The target is the phage gp6-like head-tail connector protein from Bacillota.

Target sequence: MSSADVLVECKRGMDIPDDNTEFDGVLSQKIMIVKAFARGAGVSDAMLADDLGIGMIVLGVSDLWNQESGEVKFSSAFQLFLNQLAIRSRG

Starting antibody Fv, with VH and VL each numbered sequentially: VH: QVQLQQSGPELVKPGASVKMSCKASGYTSTVRGIGWVKQRTGQGLEWIGEIFPHYGLSYYNEKFKDKATLTADKSSNTAYMQLSSLTSEDSAVYFCAREHYKTRFALLYWGQGTTVTVSS VL: DIELTQSPASLSASVGETVTITCRASGNLNGYLAWYQQKQGKSPQLLVYKASNLLDGVPSRFSGSGSGTQYSLKINSLQPEDFGSYYCQHEGYSGPLTFGGGTKLEIK

Structure prediction before any mutation:
């Protein structure tokens, strides 16, 4: 259960200091979007809380960072993580 | 500053295997993987695959799935690539490289390259 | 898989000239195209990402442009340090990272 603070992990993944709260709102919104996308692909809540799930969320948030209007692009790496988590969610 | 340090040059015989390393330092995020790129003398760049050292997950260009094996040691933040059943076509410089979220879908950090020479 | 075709394959130019290198894609890249410079014996260095964004520290005489399937790298007023090889690159959703064949820029 080391997934207590996905927001902090997202900040670390983007070189934002832990105590800098300037982007907390935007990051929380993007975290919710990535989680919703993953649930739609069959990822369970248990797997979202797993270390691999946290890694997927951080990667997805970073993929959405500074995205231009009207276009959403997730990386091939994100797809790898998503597929693995979806498979593990069925077991 | 992120640095990718690669192992030294390799002179190997046909049919053998070689294993090279890429150690990441100066940036400790585990989310971005280490990619591998091949460049034959006088030729362009080919992407081989990518490994995520923290997670042990790897993703390959289909062309290289039977040639290259990517592994990692997460405690030392080091990625490894093994090339098997070497032929003269495998003589090349092999780079490791890493994306950054600021330069979306582009390889910002590059190692210095490992030269592999396969001699008969 | 997306194919990237660079032209010209080689180019001779003098210091002070302006040159343009092109990269044509087999499908729409939606602007996700990067440019790299590689000097002989060295690793590639990122110049431009997302078609037109110049990496910090890259001289302003470099500029990228394009959309869809057609992209260009322009180098104004060439300097001696600009000679080398240039590559374009794209990453798709599920395909491999793809590089162009390269353009060798030589001093005339």
């Amino acid at each position: 259960m080391s997934s207590a603070d996905v927001l902090v992990e997202c900040k670390r993944g983007m070189d934002i200091p832990d105590d800098n709260t300037e982007f907390d709102g935007v990051l929380s919104q993007k975290i919710m979007i990535v989680k919703a996308f993953a649930r739609g692909a069959g990822v369970s809540d248990a797997m979202l809380a797993d270390d691999l799930g946290i890694g997927m969320i951080v990667l997805g948030v970073s993929d959405l960072w500074n995205q231009e209007s009207g276009e959403v692009k997730f990386s091939s790496a994100f797809q790898l993580f998503l597929n693995q988590l979806a498979i593990r969610s069925r077991g | 500053q992120v640095q990718l340090q690669q192992s030294g040059p390799e002179l190997v015989k046909p049919g053998a295997s070689v294993k090279m390393s890429c150690k990441a330092s100066g940036y400790t995020s585990t989310v971005r993987g280490i990619g591998w790129v091949k460049q034959r003398t006088g030729q362009g760049l080919e992407w081989i695959g990518e490994i995520f050292p923290h997670y042990g997950l790897s993703y390959y260009n289909e062309k290289f799935k039977d040639k290259a094996t990517l592994t990692a040691d997460k405690s030392s933040n080091t990625a490894y690539m093994q090339l098997s059943s070497l032929t003269s076509e495998d003589s090349a410089v092999y780079f490791c490289a890493r994306e950054h979220y600021k330069t979306r879908f582009a390889l910002l950090y590059w190692g210095q390259g490992t030269t592999v020479t396969v001699s008969s | 898989d997306i194919e990237l075709t660079q032209s010209p394959a080689s180019l001779s130019a003098s210091v002070g000239e302006t040159v343009t290198i092109t990269c044509r894609a087999s499908g729409n890249l939606n602007g996700y195209l990067a440019w790299y410079q590689q000097k002989q014996g060295k690793s590639p260095q990122l110049l431009v990402y997302k078609a037109s964004n110049l990496l910090d520290g890259v001289p302003s005489r470099f500029s990228g442009s394009g959309s869809g399937t057609q992209y260009s790298l322009k180098i104004n007023s060439l300097q001696p340090e600009d000679f080398g090889s240039y590559y374009c690159q794209h990453e798709g959703y599920s395909g491999p990272l793809t590089f162009g064949g390269g353009t060798k820029l030589e001093i005339k």

All structures and effects described here were computed from predictions of the complex, and none was measured.

## VH position 104

With VH R104Y installed, the antibody was predicted to be an inferior binder to the starting design. VH Arg104, in CDR-H3, had rested against Gln67 in a target loop, but the tyrosine mutant could not be placed on the target with confidence. A rigid ring may have suited this polar spot less well than a long, flexible cation. The swap was dropped.

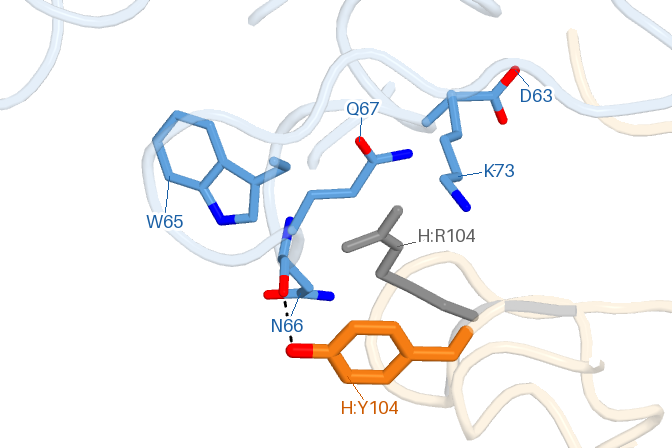
VH R104Y near target Asp63, Asn66 and Gln67, with the old side chain gray, the new one orange and target residues blue. Only one of the repeated predictions is pictured each time, with dashes for its possible hydrogen bonds; the text counts only contacts that most of the models share.

## VH position 30

Against the starting design, VH T30R was computed to bind far better. VH Thr30, in CDR-H1, had made no consistent contact, whereas arginine formed salt bridges with the target's helical residues Glu9 and Asp51. Its length and positive charge probably let it reach an unused acidic patch.

Nearby, VH His54 gained a hydrogen bond to target Asp51 and VH Val31 settled against target Gly55, although VH Arg32 lost its salt bridge to target Asp63. This mutant became the best design so far.

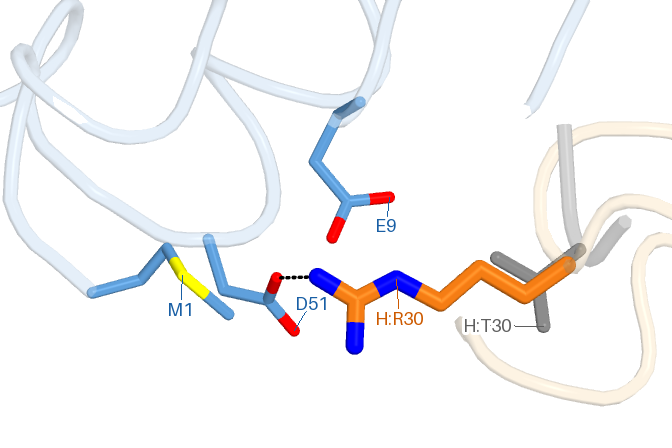
VH T30R with target Met1, Glu9 and Asp51.

## VH position 59

When VH Y59F was made, predicted recognition of the target continued essentially unaltered. VH Tyr59, in CDR-H2, had lain against target Ser76 and Leu80, and phenylalanine lay against Leu80 and Phe81. Either ring could cover this largely nonpolar helix, suggesting that the hydroxyl mattered little. Tyrosine was retained.

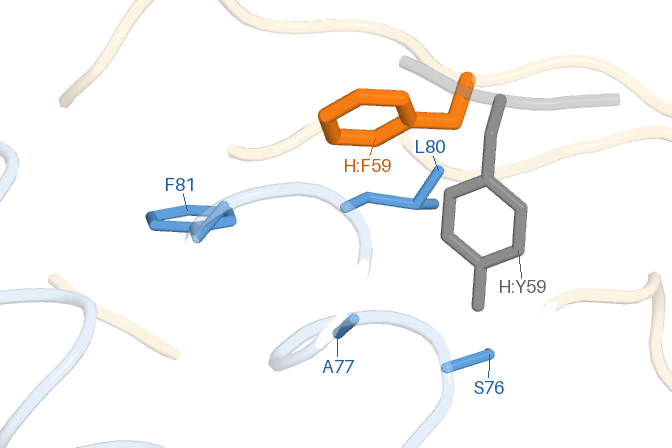
VH Y59F with target Ser76, Ala77, Leu80 and Phe81.

## VL position 32

Carrying VL Y32D, the antibody was predicted to be an equivalent binder to the best design so far. In CDR-L1, the tyrosine's packing against target Lys73 gave way to a salt bridge with the same lysine. However, the aspartate also sat close to target Glu71, so repulsion may have cancelled the attraction. The swap was not kept.

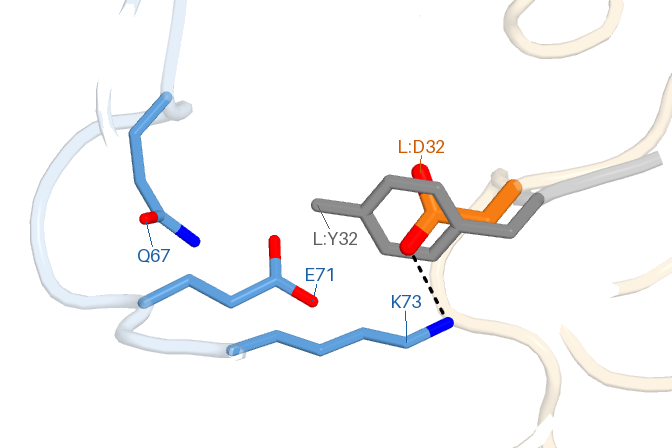
VL Y32D with target Gln67, Glu71 and Lys73.

## VH position 58 and VL position 50

Set beside the best design so far, VH S58N + VL K50Y came out about the same in predicted binding. VH position 58, in CDR-H2, only grazed target Leu80 as either serine or asparagine. In CDR-L2, VL Lys50 had lacked a stable partner, and tyrosine found a hydrogen bond to target Glu71. Such a peripheral bond may do little more than replace one to water. Neither swap was kept.

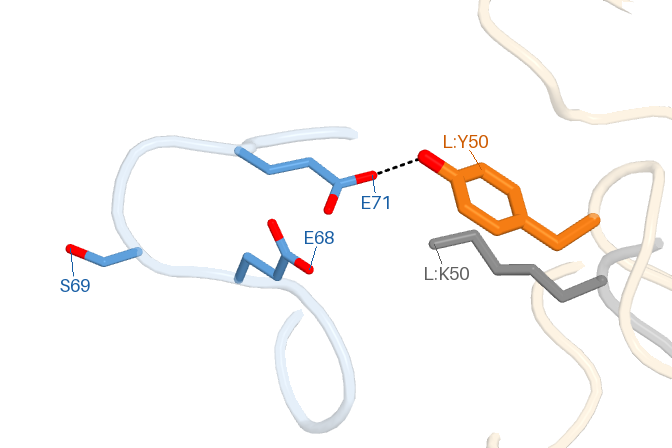
VL K50Y with target Glu68, Ser69 and Glu71.

## VH position 105 and VL position 30

Once VH F105Y + VL N30D were made, recognition of the target was predicted to improve. VH Phe105, in CDR-H3, had packed against target Asp63, Lys73 and Ser75, while tyrosine used its hydroxyl to hydrogen-bond to Asp63. In CDR-L1, VL Asn30 had only brushed target Glu71, while aspartate formed a salt bridge with Lys73.

Each swap gave a charged target residue a suitable partner, which plausibly outweighed the contacts that VL Tyr32 and VL Glu91 lost with that lysine. Their separate contributions were unresolved, and both entered the best design so far.

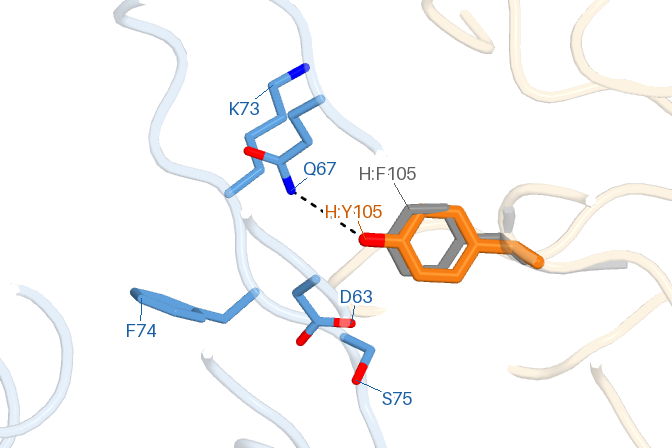
VH F105Y with target Asp63, Lys73 and Ser75.

## VH position 29

With VH S29Y in place, the mutant was modelled as an equivalent binder. The CDR-H1 serine had scarcely reached target Arg12 and Gly13. Tyrosine packed against both and against Glu9, to which it also hydrogen-bonded. Meanwhile, VH Tyr55 lost contact with target Gly55 and VL Tyr93 lost its backbone bond to target Ser76, perhaps offsetting the gains. Serine stayed.

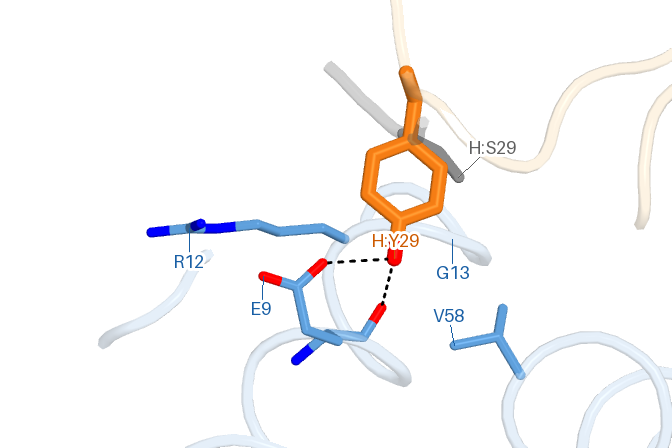
VH S29Y with target Glu9, Arg12 and Gly13.

## VH position 101 and VL position 30

For VH Y101F + VL D30N, computed binding was level with the best design so far. In CDR-H3, phenylalanine kept the tyrosine's contact with target Met14, added Trp65 and bonded through its backbone to Asn66. Restoring VL Asn30 removed the salt bridge to target Lys73, but VL Tyr32 and VL Glu91 regained their contacts there. VH Tyr105 also switched from target Asp63 to the Lys73 backbone.

The lysine apparently could be held in more than one way, although a gain from one swap might have masked a loss from the other. Neither was carried forward.

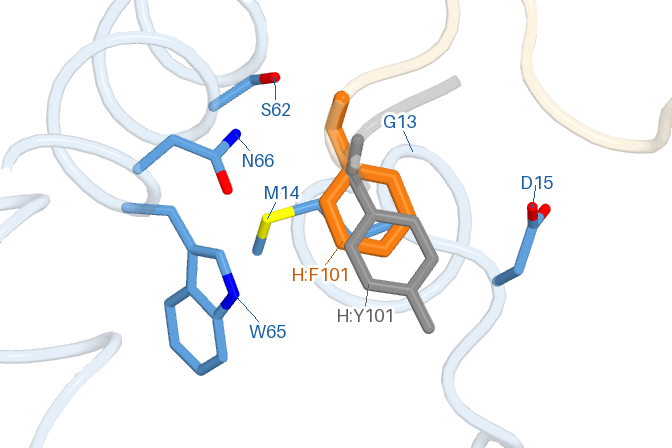
VH Y101F with target Met14, Trp65 and Asn66.

## VH position 105 and VL position 94

When VH Y105D + VL S94T were introduced, predicted recognition deteriorated. Aspartate lost the hydrogen bond that VH Tyr105 had made to target Asp63 and only skimmed Ser75. VL position 94, in CDR-L3, stayed in marginal contact with target Ser76. A short, acidic replacement for a ring beside an acidic target residue seemed the likelier culprit, though it was not tested alone. Both swaps were discarded.

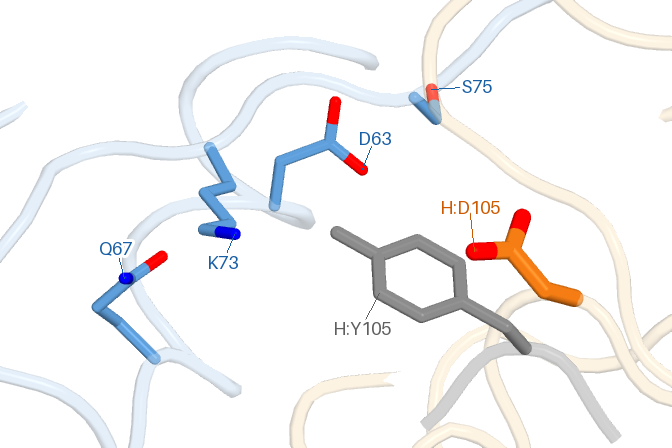
VH Y105D with target Asp63, Lys73 and Ser75.

## VH position 59 and VL position 93

With VH Y59P + VL Y93R installed, the antibody was predicted to be a far inferior binder. Proline still touched target Leu80 but lost Ser76, and may have strained the CDR-H2 backbone. In CDR-L3, VL Tyr93 had packed against target Lys73 and Phe74 and shared a backbone hydrogen bond with Ser76. Arginine gave up these contacts and brought a positive charge close to the lysine. Either swap could have done the damage, and neither was kept.

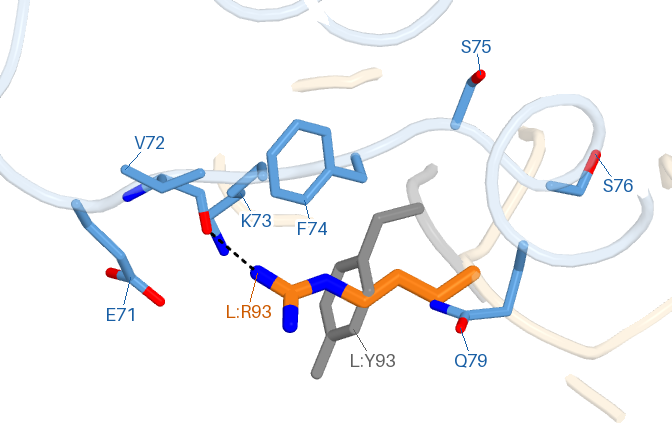
VL Y93R with target Lys73, Phe74 and Ser76.

## VH position 30 and VL position 50

Relative to the best design so far, VH R30L + VL K50G was computed to bind worse. Leucine made no lasting contact, forfeiting the salt bridges from VH Arg30 to target Glu9 and Asp51. Glycine removed only a glancing contact between VL Lys50 and target Glu68. Given the earlier gain from arginine alone, its loss was the more probable cause. The pair was dropped.

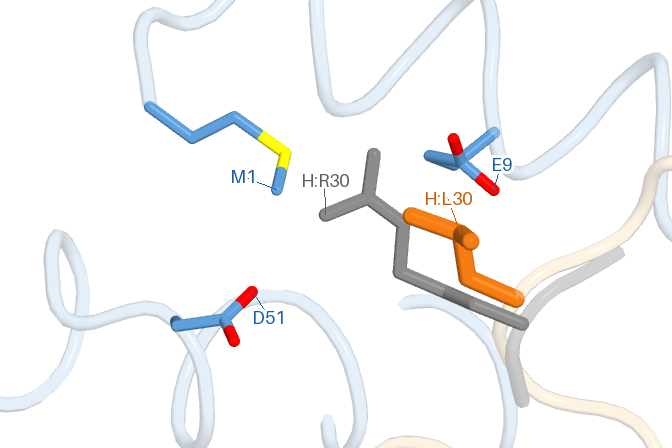
VH R30L with target Met1, Glu9 and Asp51.

## VH position 57

After VH L57V was made, predicted recognition deteriorated sharply. VH Leu57, in CDR-H2, had stretched across target Leu80, Phe81 and Gln84, but valine no longer reached Gln84. The neighboring VH Tyr55 lost its hydrogen bond to the target Asp51 backbone, and VH Tyr59 slipped off target Ser76. Valine is shorter and branches nearer the backbone, so it probably fitted this hydrophobic patch poorly and unsettled the loop. Leucine was retained.

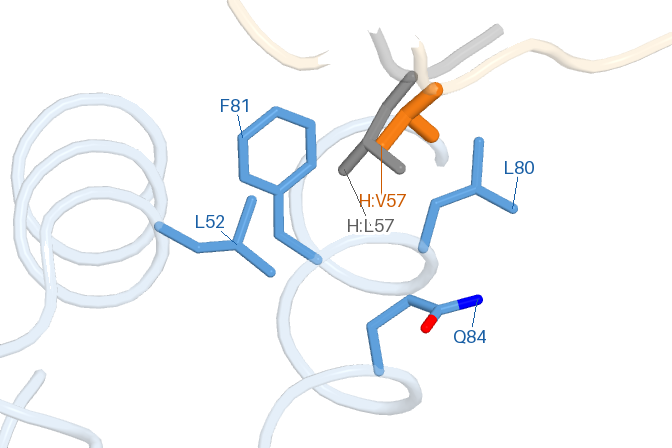
VH L57V with target Leu80, Phe81 and Gln84.

## VH position 55 and VL position 94

Bearing VH Y55K + VL S94T, the mutant was predicted to be a much poorer binder, with no reliable placement on the target. VH Tyr55, in CDR-H2, had nestled against target Asp51, Leu52, Gly55 and Phe81 while hydrogen-bonding to the Asp51 backbone. Lysine offered a charge where a broad ring had covered mostly nonpolar surface. That seemed more consequential than the conservative swap at VL Ser94, which hardly met target Ser76, but the effects were not separated. Both were discarded.

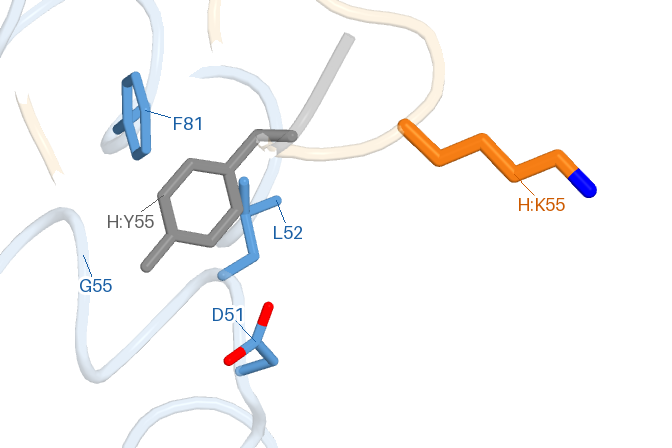
VH Y55K with target Asp51, Leu52, Gly55 and Phe81.

## VH positions 31 and 54

Compared with the best design so far, VH V31L + VH H54N fared far worse in the prediction. VH Val31, in CDR-H1, had fitted against Gly55, Val58 and Leu59 on a target helix, and VH His54, in CDR-H2, had hydrogen-bonded to target Asp51. Leucine may have been too large, or asparagine too short, but the modelled complex was too uncertain to tell. Neither swap was kept.

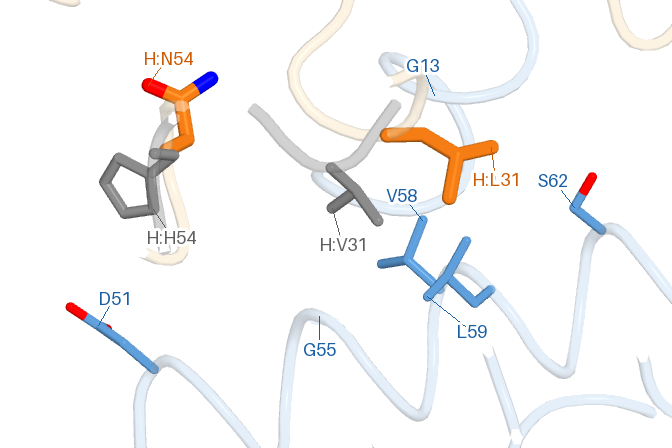
VH V31L + VH H54N with target Asp51, Gly55, Val58 and Leu59.

## VH positions 52 and 105

When VH F52M + VH Y105W were made, predicted recognition fell steeply and no dependable binding arrangement emerged. VH Phe52, in CDR-H2, had packed among target Leu59, Ala77 and Phe81, where a flexible methionine might not reproduce a flat ring. Tryptophan added bulk and lacked the hydroxyl that VH Tyr105 had offered target Asp63. The loss could not be assigned to either swap, and both were dropped.

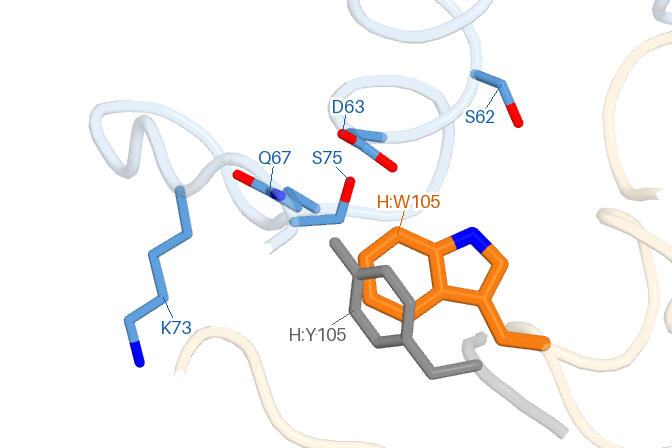
VH Y105W with target Ser62, Asp63 and Lys73.

## VH position 101 and VL position 93

With VH Y101L + VL Y93F installed, the antibody was predicted to be a superior binder. Where VH Tyr101 had touched target Met14, leucine packed against Gly13 and Ser62 and made backbone hydrogen bonds to Ser62 and Asn66. VH His100 and VH Lys102 took over contact with target Met14, suggesting that the smaller side chain let CDR-H3 settle closer.

VL Phe93 kept a ring against target Lys73 and reached Gln67 and Ser75, giving up Phe74 and the backbone bond to Ser76. Both swaps were kept, with the credit undivided.

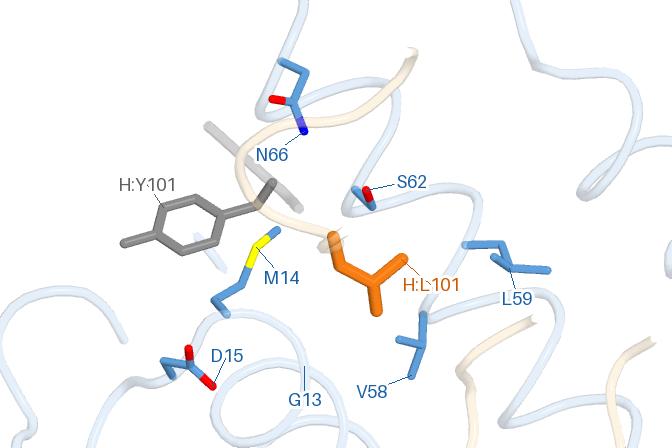
VH Y101L with target Gly13, Met14, Ser62 and Asn66.

## The resulting design

The best design overall carried VH T30R + VH Y101L + VH F105Y + VL N30D + VL Y93F. It had a confidently modelled interface and was predicted to bind far better than the start.

Final sequence: VH: QVQLQQSGPELVKPGASVKMSCKASGYTSRVRGIGWVKQRTGQGLEWIGEIFPHYGLSYYNEKFKDKATLTADKSSNTAYMQLSSLTSEDSAVYFCAREHLKTRYALLYWGQGTTVTVSS VL: DIELTQSPASLSASVGETVTITCRASGNLDGYLAWYQQKQGKSPQLLVYKASNLLDGVPSRFSGSGSGTQYSLKINSLQPEDFGSYYCQHEGFSGPLTFGGGTKLEIK

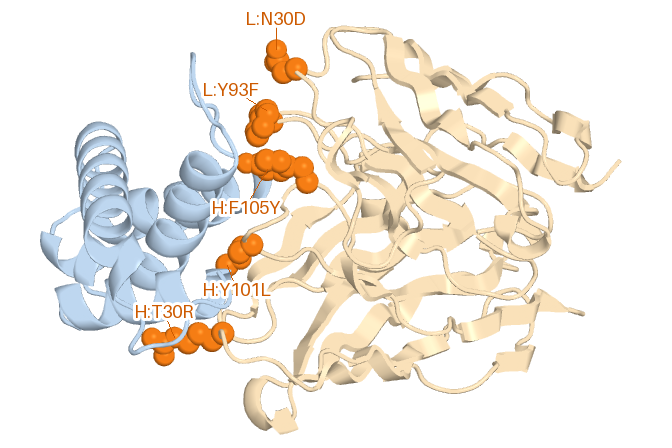
The whole final complex, with the target pale blue, the binder pale orange and side chains that differ from the start as orange spheres.

## What this target wants

The predictions favored a long cation, VH Arg30, at the target's acidic Glu9 and Asp51, with VH His54 as a further partner for Asp51. On the target's hydrophobic helical surface, including Leu52, Val58, Leu59, Leu80 and Phe81, they favored keeping VH Val31, VH Phe52, VH Tyr55 and VH Leu57, with either tyrosine or phenylalanine at VH position 59.

In CDR-H3, they favored VH Leu101 against target Gly13 and Ser62, with VH Arg104 and VH Tyr105 both engaging target Asp63 in the final model. Around target Lys73, the preferred design placed an aromatic ring at VL position 93 and an aspartate at VL position 30, though the latter may be dispensable.

The clearest things to avoid were shortening VH Leu57 and replacing VH Arg104 with tyrosine. Paired swaps also cautioned against like charges beside target Asp63 or Lys73, and against reshaping the hydrophobic residues of CDR-H1 and CDR-H2. Extra contacts at the rim did not by themselves improve predicted binding.